Engineer: The target is Cas2, a CRISPR-associated endoribonuclease from Archaea, and the binder is a nanobody, numbered sequentially along its chain.

Target sequence: MIKLYVVLAYDVQFNRTNIFKTFCRQYLTWVQNSVFEGELKPTQFTILKDTLEDMIIEGENVRIWAIEDKKMLQLTCIGDSTPEKSNFI

Starting nanobody: EVQLVESGGGVVQPGGSLRLSCVASRITLSNNAIAWYRQTPGNQRDWLATIIFGGSPFYADSVKGRFTVSRDNAKNTVYLQMNSLRPEDTALYYCRDKTNDYWGQGTLVTVSS

Modelled complex:
């Protein structure tokens, strides 16, 4: 069975971020600041896109990247990706 | 061949309740993403709610807290429970199987004194 590796980022109104986060978590893993990633079947990917299209209002957007072979994607993380606490940031 | 049929529409007073049904033939809805929409004359179709397999339903802000989507797999039926209805809820209501992209014909809801 072929799966897609998906990276998704949304830019929505501040008061609406929780509904998008709750929905996206059902399909993908939260990475940071409105960014999600994970593997999806093609049928799941179609439902994800169609549902986000329903949810979006004027002025909001979603960008989605999908690739069949995860190995072709090179991830580089720079900086502290999981800060616990800092009084100076 | 494949049909989605909405029912349960009618005339109701403001503050009242209605339950709409979406019944499918020739396809099974139990594992599908099903959504409800409504449309008034001269306007685009508005999304209201979606129910997916294994997940919680999602609602548009305009109906959150008043409308509830549920599924009865034994009857191959998805419901839209509409409470605290307002005149602004008057519309033709459609269900859609998003997995297969099938639409029903709609059921009319009129909210008026």

Where is the site?

Analyst: It spans two helical stretches of the target, one bearing Phe23, Gln26 and Tyr27, the other Ile47, Asp50, Thr51, Asp54 and Met55, plus Arg16 in a loop. Every structure and binding outcome here is a model's prediction, not a measurement.

Engineer: Each variant is compared with the baseline, the best design so far. What does Lys98Tyr do in the nanobody's CDR3?

Analyst: It is a far poorer predicted binder. Lys98 lies against the target's Asp50, hydrogen-bonds to Thr51 and forms a salt bridge with Asp54. With tyrosine the nanobody has no reliable placement, plausibly because this acidic patch needs a positive partner.

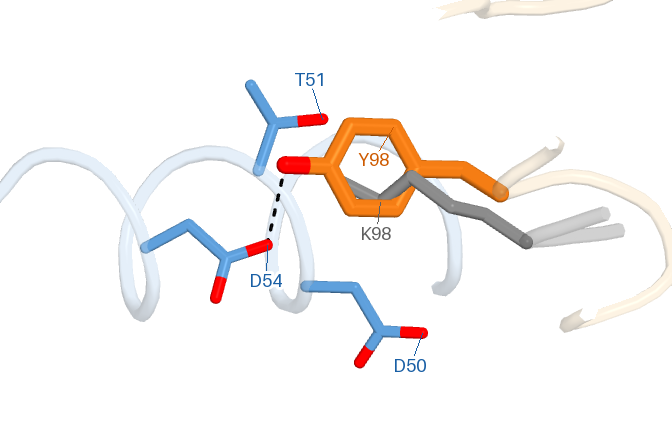
Lys98Tyr near the target's Asp50, Thr51 and Asp54, with the old side chain gray, the new one orange and target residues blue. Each close-up shows one of several predicted models, with close polar atoms joined by dashes; a bond that most other predictions lack is treated as absent in the text.

Engineer: And Ile52Leu, in CDR2?

Analyst: That scores far above the baseline and replaces it. Isoleucine touches the target's Tyr27, whereas leucine meets Phe23 and Gln26. The nanobody's Ser56 also gains a hydrogen bond to Gln26, and its Phe58 reaches Ile19, so the different branching may help the loop settle in this design.

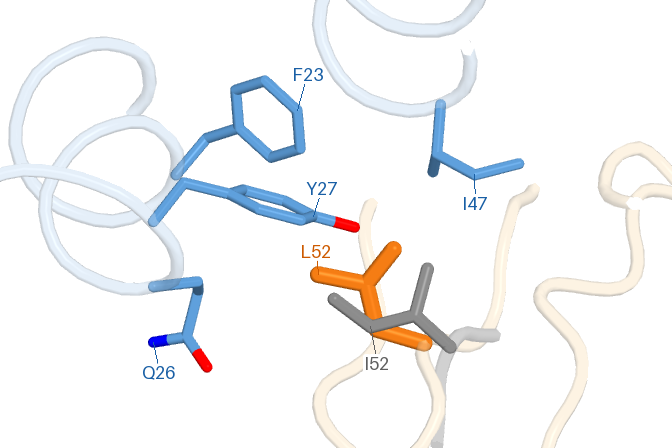
Ile52Leu with the target's Phe23, Gln26, Tyr27 and Ile47.

Engineer: What about Gly54Asn+Thr99Glu?

Analyst: The pair is predicted to boost binding, and both changes carry forward. In CDR2, glycine has no stable contact, while asparagine hydrogen-bonds to the target's Gln26 and Ser56 loses its bond there. In CDR3, threonine only grazes the target's Ile47, while the longer glutamate rests against Thr43. Either change could supply the gain.

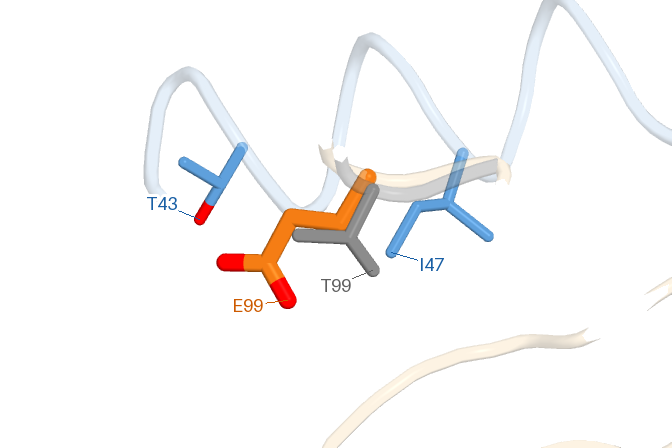
Thr99Glu beside the target's Thr43 and Ile47.

Engineer: How does Phe58Arg fare in CDR2?

Analyst: It underperforms badly in silico. Phenylalanine covers the target's Ile19, Thr22 and Phe23, and with arginine the model cannot dock the nanobody convincingly. A charged group probably suits that largely nonpolar patch poorly.

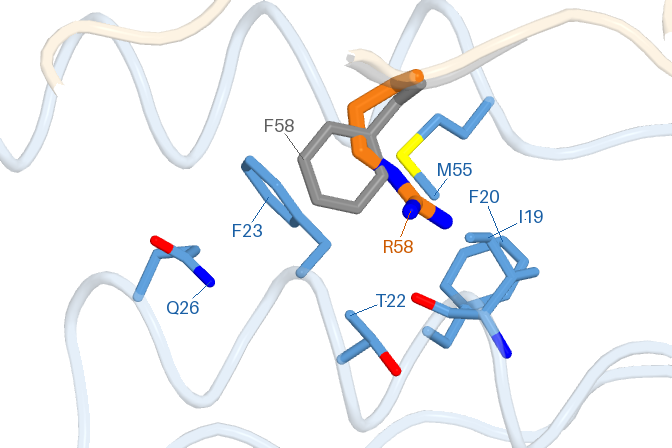
Phe58Arg, overlaid on the earlier pose, with the target's Ile19, Phe20, Thr22, Phe23, Gln26 and Met55.

Engineer: And Ala33Gly+Phe58Ile?

Analyst: This variant scores far below the baseline. Glycine removes the CDR1 methyl group that touches the target's Ile47. Isoleucine keeps Ile19 and Phe23 but trades Thr22 for Met55, and the nanobody's Leu52 leaves Gln26. Looser packing is a likely cause, though the changes cannot be separated.

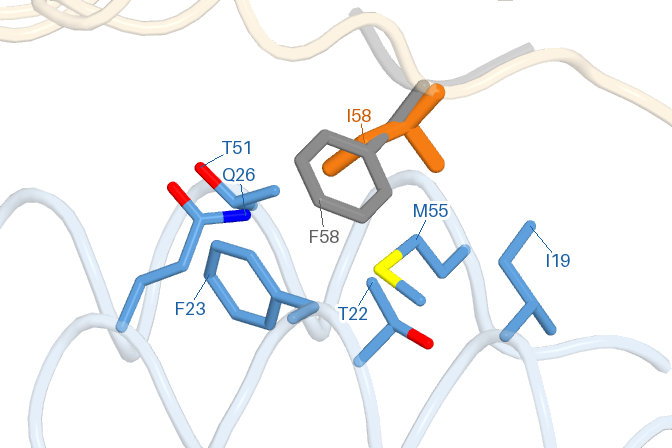
Phe58Ile among the target's Ile19, Thr22, Phe23, Gln26, Thr51 and Met55.

Engineer: What happens with Phe58Trp?

Analyst: It is a poorer predicted binder. Tryptophan touches the same target residues, Ile19, Thr22 and Phe23, so the contacts leave the drop unexplained. Its larger ring system may fit less comfortably.

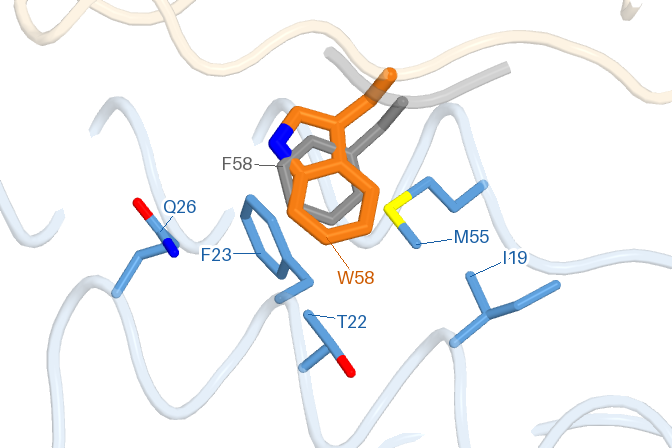
Phe58Trp with the target's Ile19, Thr22, Phe23, Gln26 and Met55.

Engineer: And Thr50Ser, also in CDR2?

Analyst: The change is predicted to diminish binding. Both side chains merely brush the target's Thr51 and Asp54, which offers no explanation. Threonine's extra methyl might support the nanobody's own local structure.

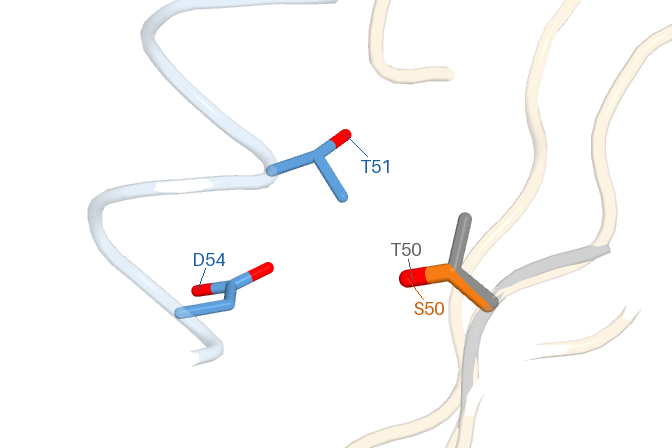
Thr50Ser near the target's Thr51 and Asp54.

Engineer: What does Arg96Lys do in CDR3?

Analyst: It scores about level with the baseline, so arginine stays. Both form a salt bridge with the target's Asp50, suggesting that charge matters more than shape here. New contacts from the nanobody's Leu52 to Tyr27, Lys98 to the Asp50 backbone and Glu99 to Ile47 bring no net gain.

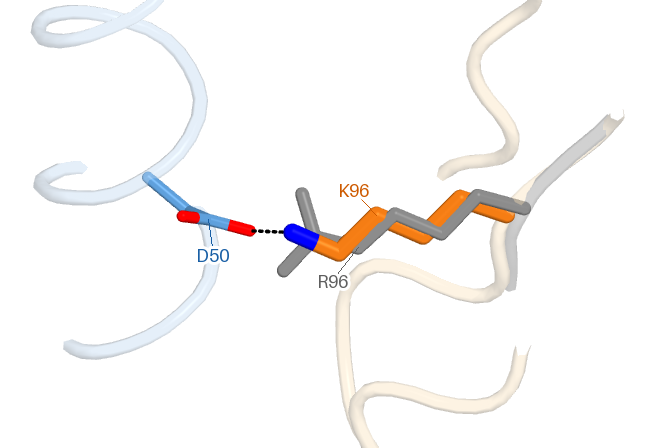
Arg96Lys beside the target's Asp50.

Engineer: How about Leu52Arg?

Analyst: Predicted binding is greatly diminished. Leucine nestles against the target's Phe23 and Gln26, but the arginine variant has no dependable pose. A long, charged side chain probably cannot replace a compact hydrophobic one there.

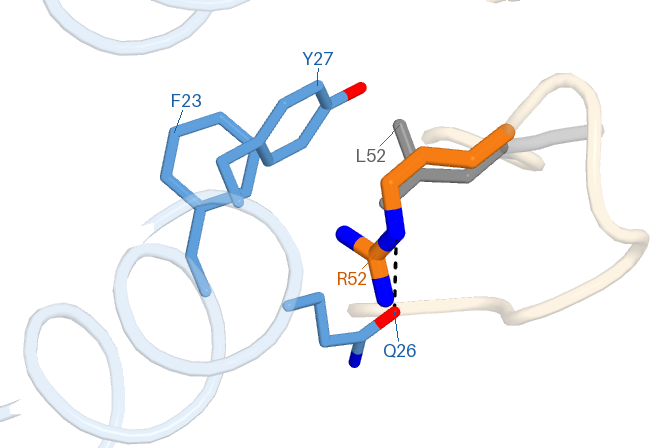
Leu52Arg with the target's Phe23, Gln26 and Tyr27.

Engineer: And Thr50Asn+Phe58Thr?

Analyst: Together they score far below the baseline, and the docking becomes uncertain. The nanobody's Thr50 has little contact to lose, whereas Phe58 gives up its ring over the target's Ile19, Thr22 and Phe23. That loss is a plausible cause, but asparagine may contribute too.

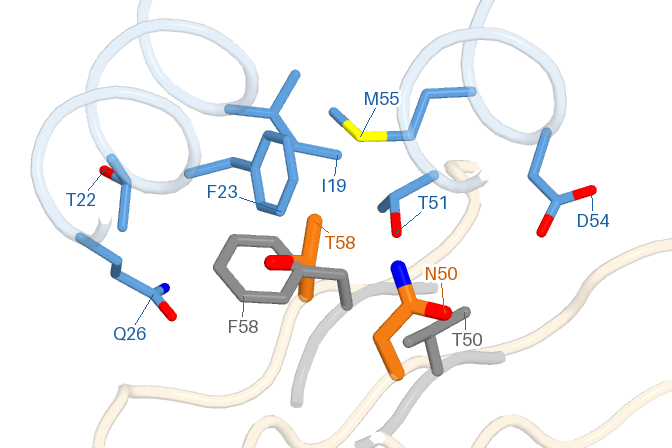
Thr50Asn+Phe58Thr with the target's Ile19, Thr22, Phe23, Gln26, Thr51, Asp54 and Met55.

Engineer: What about Leu52Ile?

Analyst: It outperforms the baseline in silico and is kept. Isoleucine retains the target's Gln26 but gives up Phe23. The nanobody's Phe53 gains Tyr27, while Lys98 loses some packing against Asp50. This restores the starting residue, now alongside Asn54 and Glu99, so the preference between the two isomers seems to depend on their surroundings.

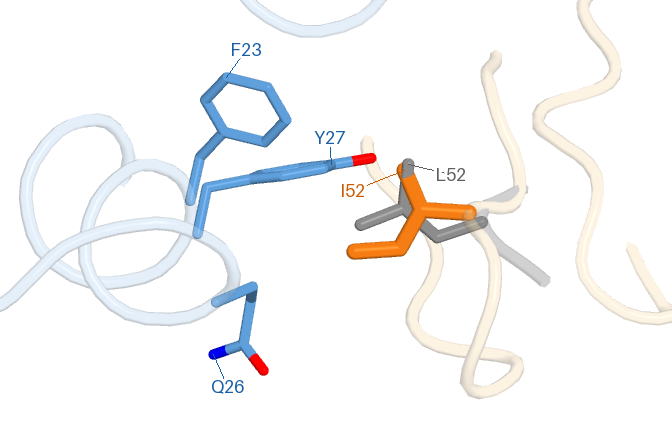
Leu52Ile with the target's Phe23, Gln26 and Tyr27.

Engineer: How does Phe53Leu+Arg96Glu compare?

Analyst: It is a much poorer predicted binder. In CDR2, Phe53 lies against the target's Gln26 and Tyr27, and leucine holds neither. Glutamate loses Arg96's salt bridge to the target's Asp50 and may be repelled by it. The nanobody's Lys98 also trades its Asp50 bridge for simple packing. Either change could account for the drop.

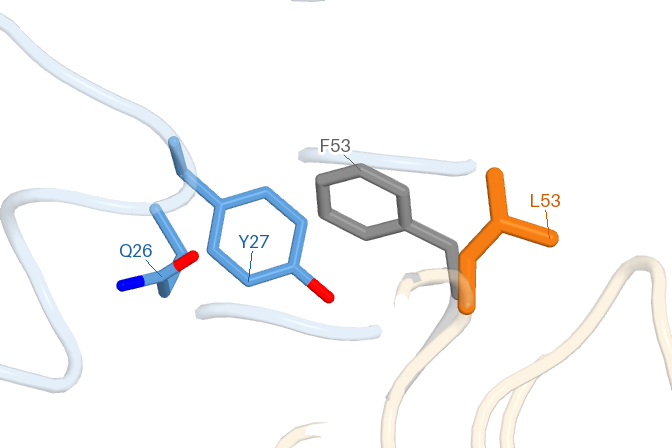
Phe53Leu near the target's Gln26 and Tyr27.

Engineer: And Thr50Arg+Phe58Val?

Analyst: The pair underperforms by a wide margin in silico. Arginine reaches the target's Asp50 and hydrogen-bonds to Thr51, while valine keeps Phe23 but swaps Ile19 and Thr22 for Met55. The nanobody shifts, gaining contacts that include a Ser56 backbone bond to Gln26 and a Lys98 salt bridge to the target's Glu53. However, its Ala33, Ile52 and Phe53 lose Ile47, Gln26 and Tyr27, respectively. The new polar contacts apparently cannot repay that packing.

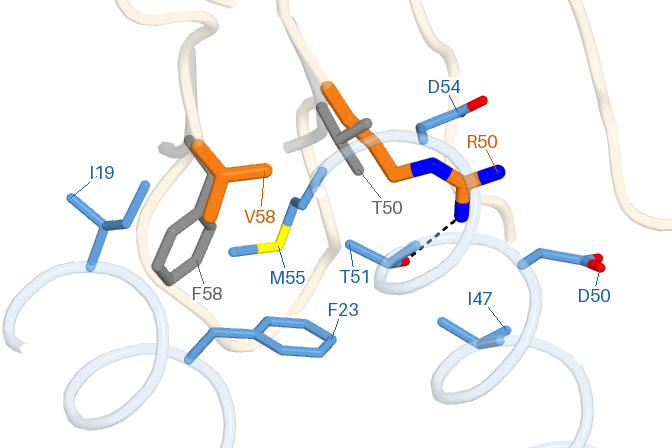
Thr50Arg+Phe58Val with the target's Ile19, Phe23, Ile47, Asp50, Thr51, Asp54 and Met55.

Engineer: What does Phe53Pro do?

Analyst: It scores below the baseline. Phenylalanine contacts the target's Gln26 and Tyr27, whereas proline only skims Tyr27. The nanobody's Lys98 regains packing against Asp50, but that seemingly cannot offset the missing aromatic ring. Proline may also constrain the loop.

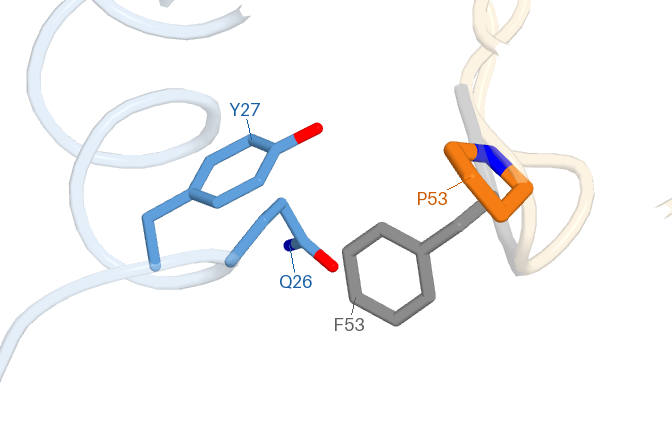
Phe53Pro beside the target's Gln26 and Tyr27.

Engineer: And Asn54Gly+Lys98Leu?

Analyst: These are predicted to diminish binding sharply, and no trustworthy pose emerges. Glycine cannot make asparagine's hydrogen bond to the target's Gln26, and leucine cannot make lysine's salt bridges to Asp50 and Asp54. Charge loss would fit the tyrosine result, though this pair does not isolate it.

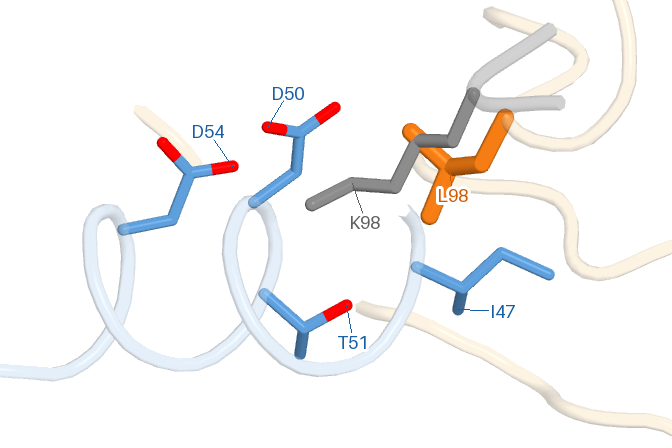
Lys98Leu with the target's Ile47, Asp50, Thr51 and Asp54.

Engineer: What about Lys98Asp?

Analyst: It scores far below the baseline, with no clear docking position. A negative side chain replaces the lysine bridging the target's Asp50 and Asp54, so repulsion is likely. Every replacement tried here removes the positive charge, and every such variant loses a reliable pose.

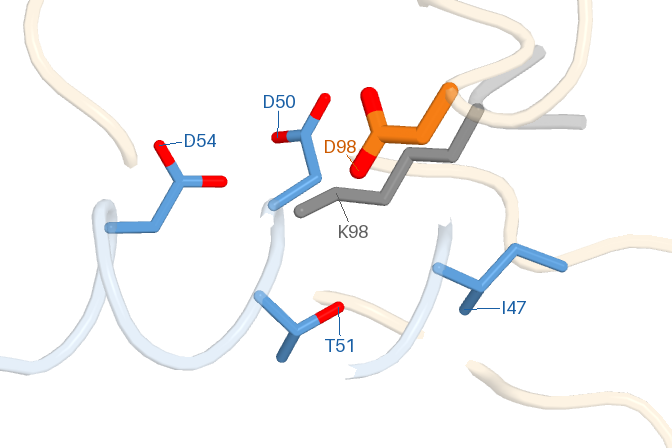
Lys98Asp, overlaid on the earlier pose, with the target's Ile47, Asp50, Thr51 and Asp54.

Engineer: Which design comes out best overall?

Analyst: The one carrying Gly54Asn+Thr99Glu, with position 52 back at isoleucine. It is a far better predicted binder than the start, with a confidently modelled interface.

Final nanobody: EVQLVESGGGVVQPGGSLRLSCVASRITLSNNAIAWYRQTPGNQRDWLATIIFNGSPFYADSVKGRFTVSRDNAKNTVYLQMNSLRPEDTALYYCRDKENDYWGQGTLVTVSS

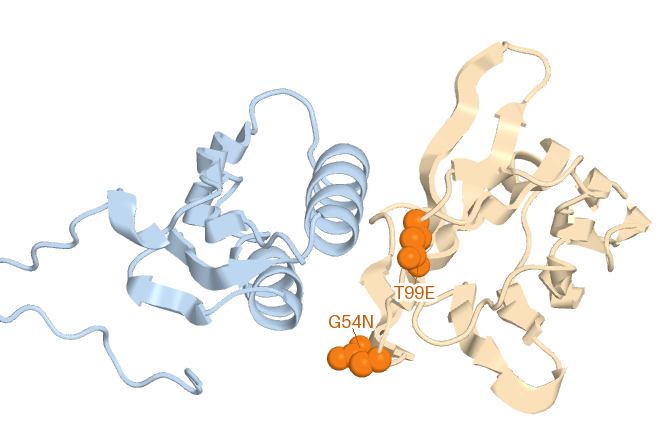
The whole final complex, with the target pale blue, the nanobody pale orange and side chains that differ from the start as orange spheres.

Engineer: So what does this target want from a binder?

Analyst: The predictions favor positive charge facing the acidic helix and snug hydrophobic packing against the other. That means binder Lys98 for the target's Asp50 and Asp54, and arginine or lysine at 96 for Asp50. It also means Phe58 over the target's Ile19, Thr22 and Phe23, Phe53 against Gln26 and Tyr27, and isoleucine or leucine at 52, depending on context. Binder Asn54 and Glu99 are favored as a pair, reaching Gln26 and the Thr43 and Ile47 surface, and threonine is preferred to serine at 50.

The binder's Ala33 touches Ile47. In its framework, Tyr37 and Trp47 meet the target's Asp54, Trp47 also meets Met55, and Asp61 pairs with Arg16, though these three framework positions are untested. The predictions argue against removing the charge at 98, placing arginine at 52 or 58, replacing either CDR2 phenylalanine, or adding polar contacts at the expense of existing packing.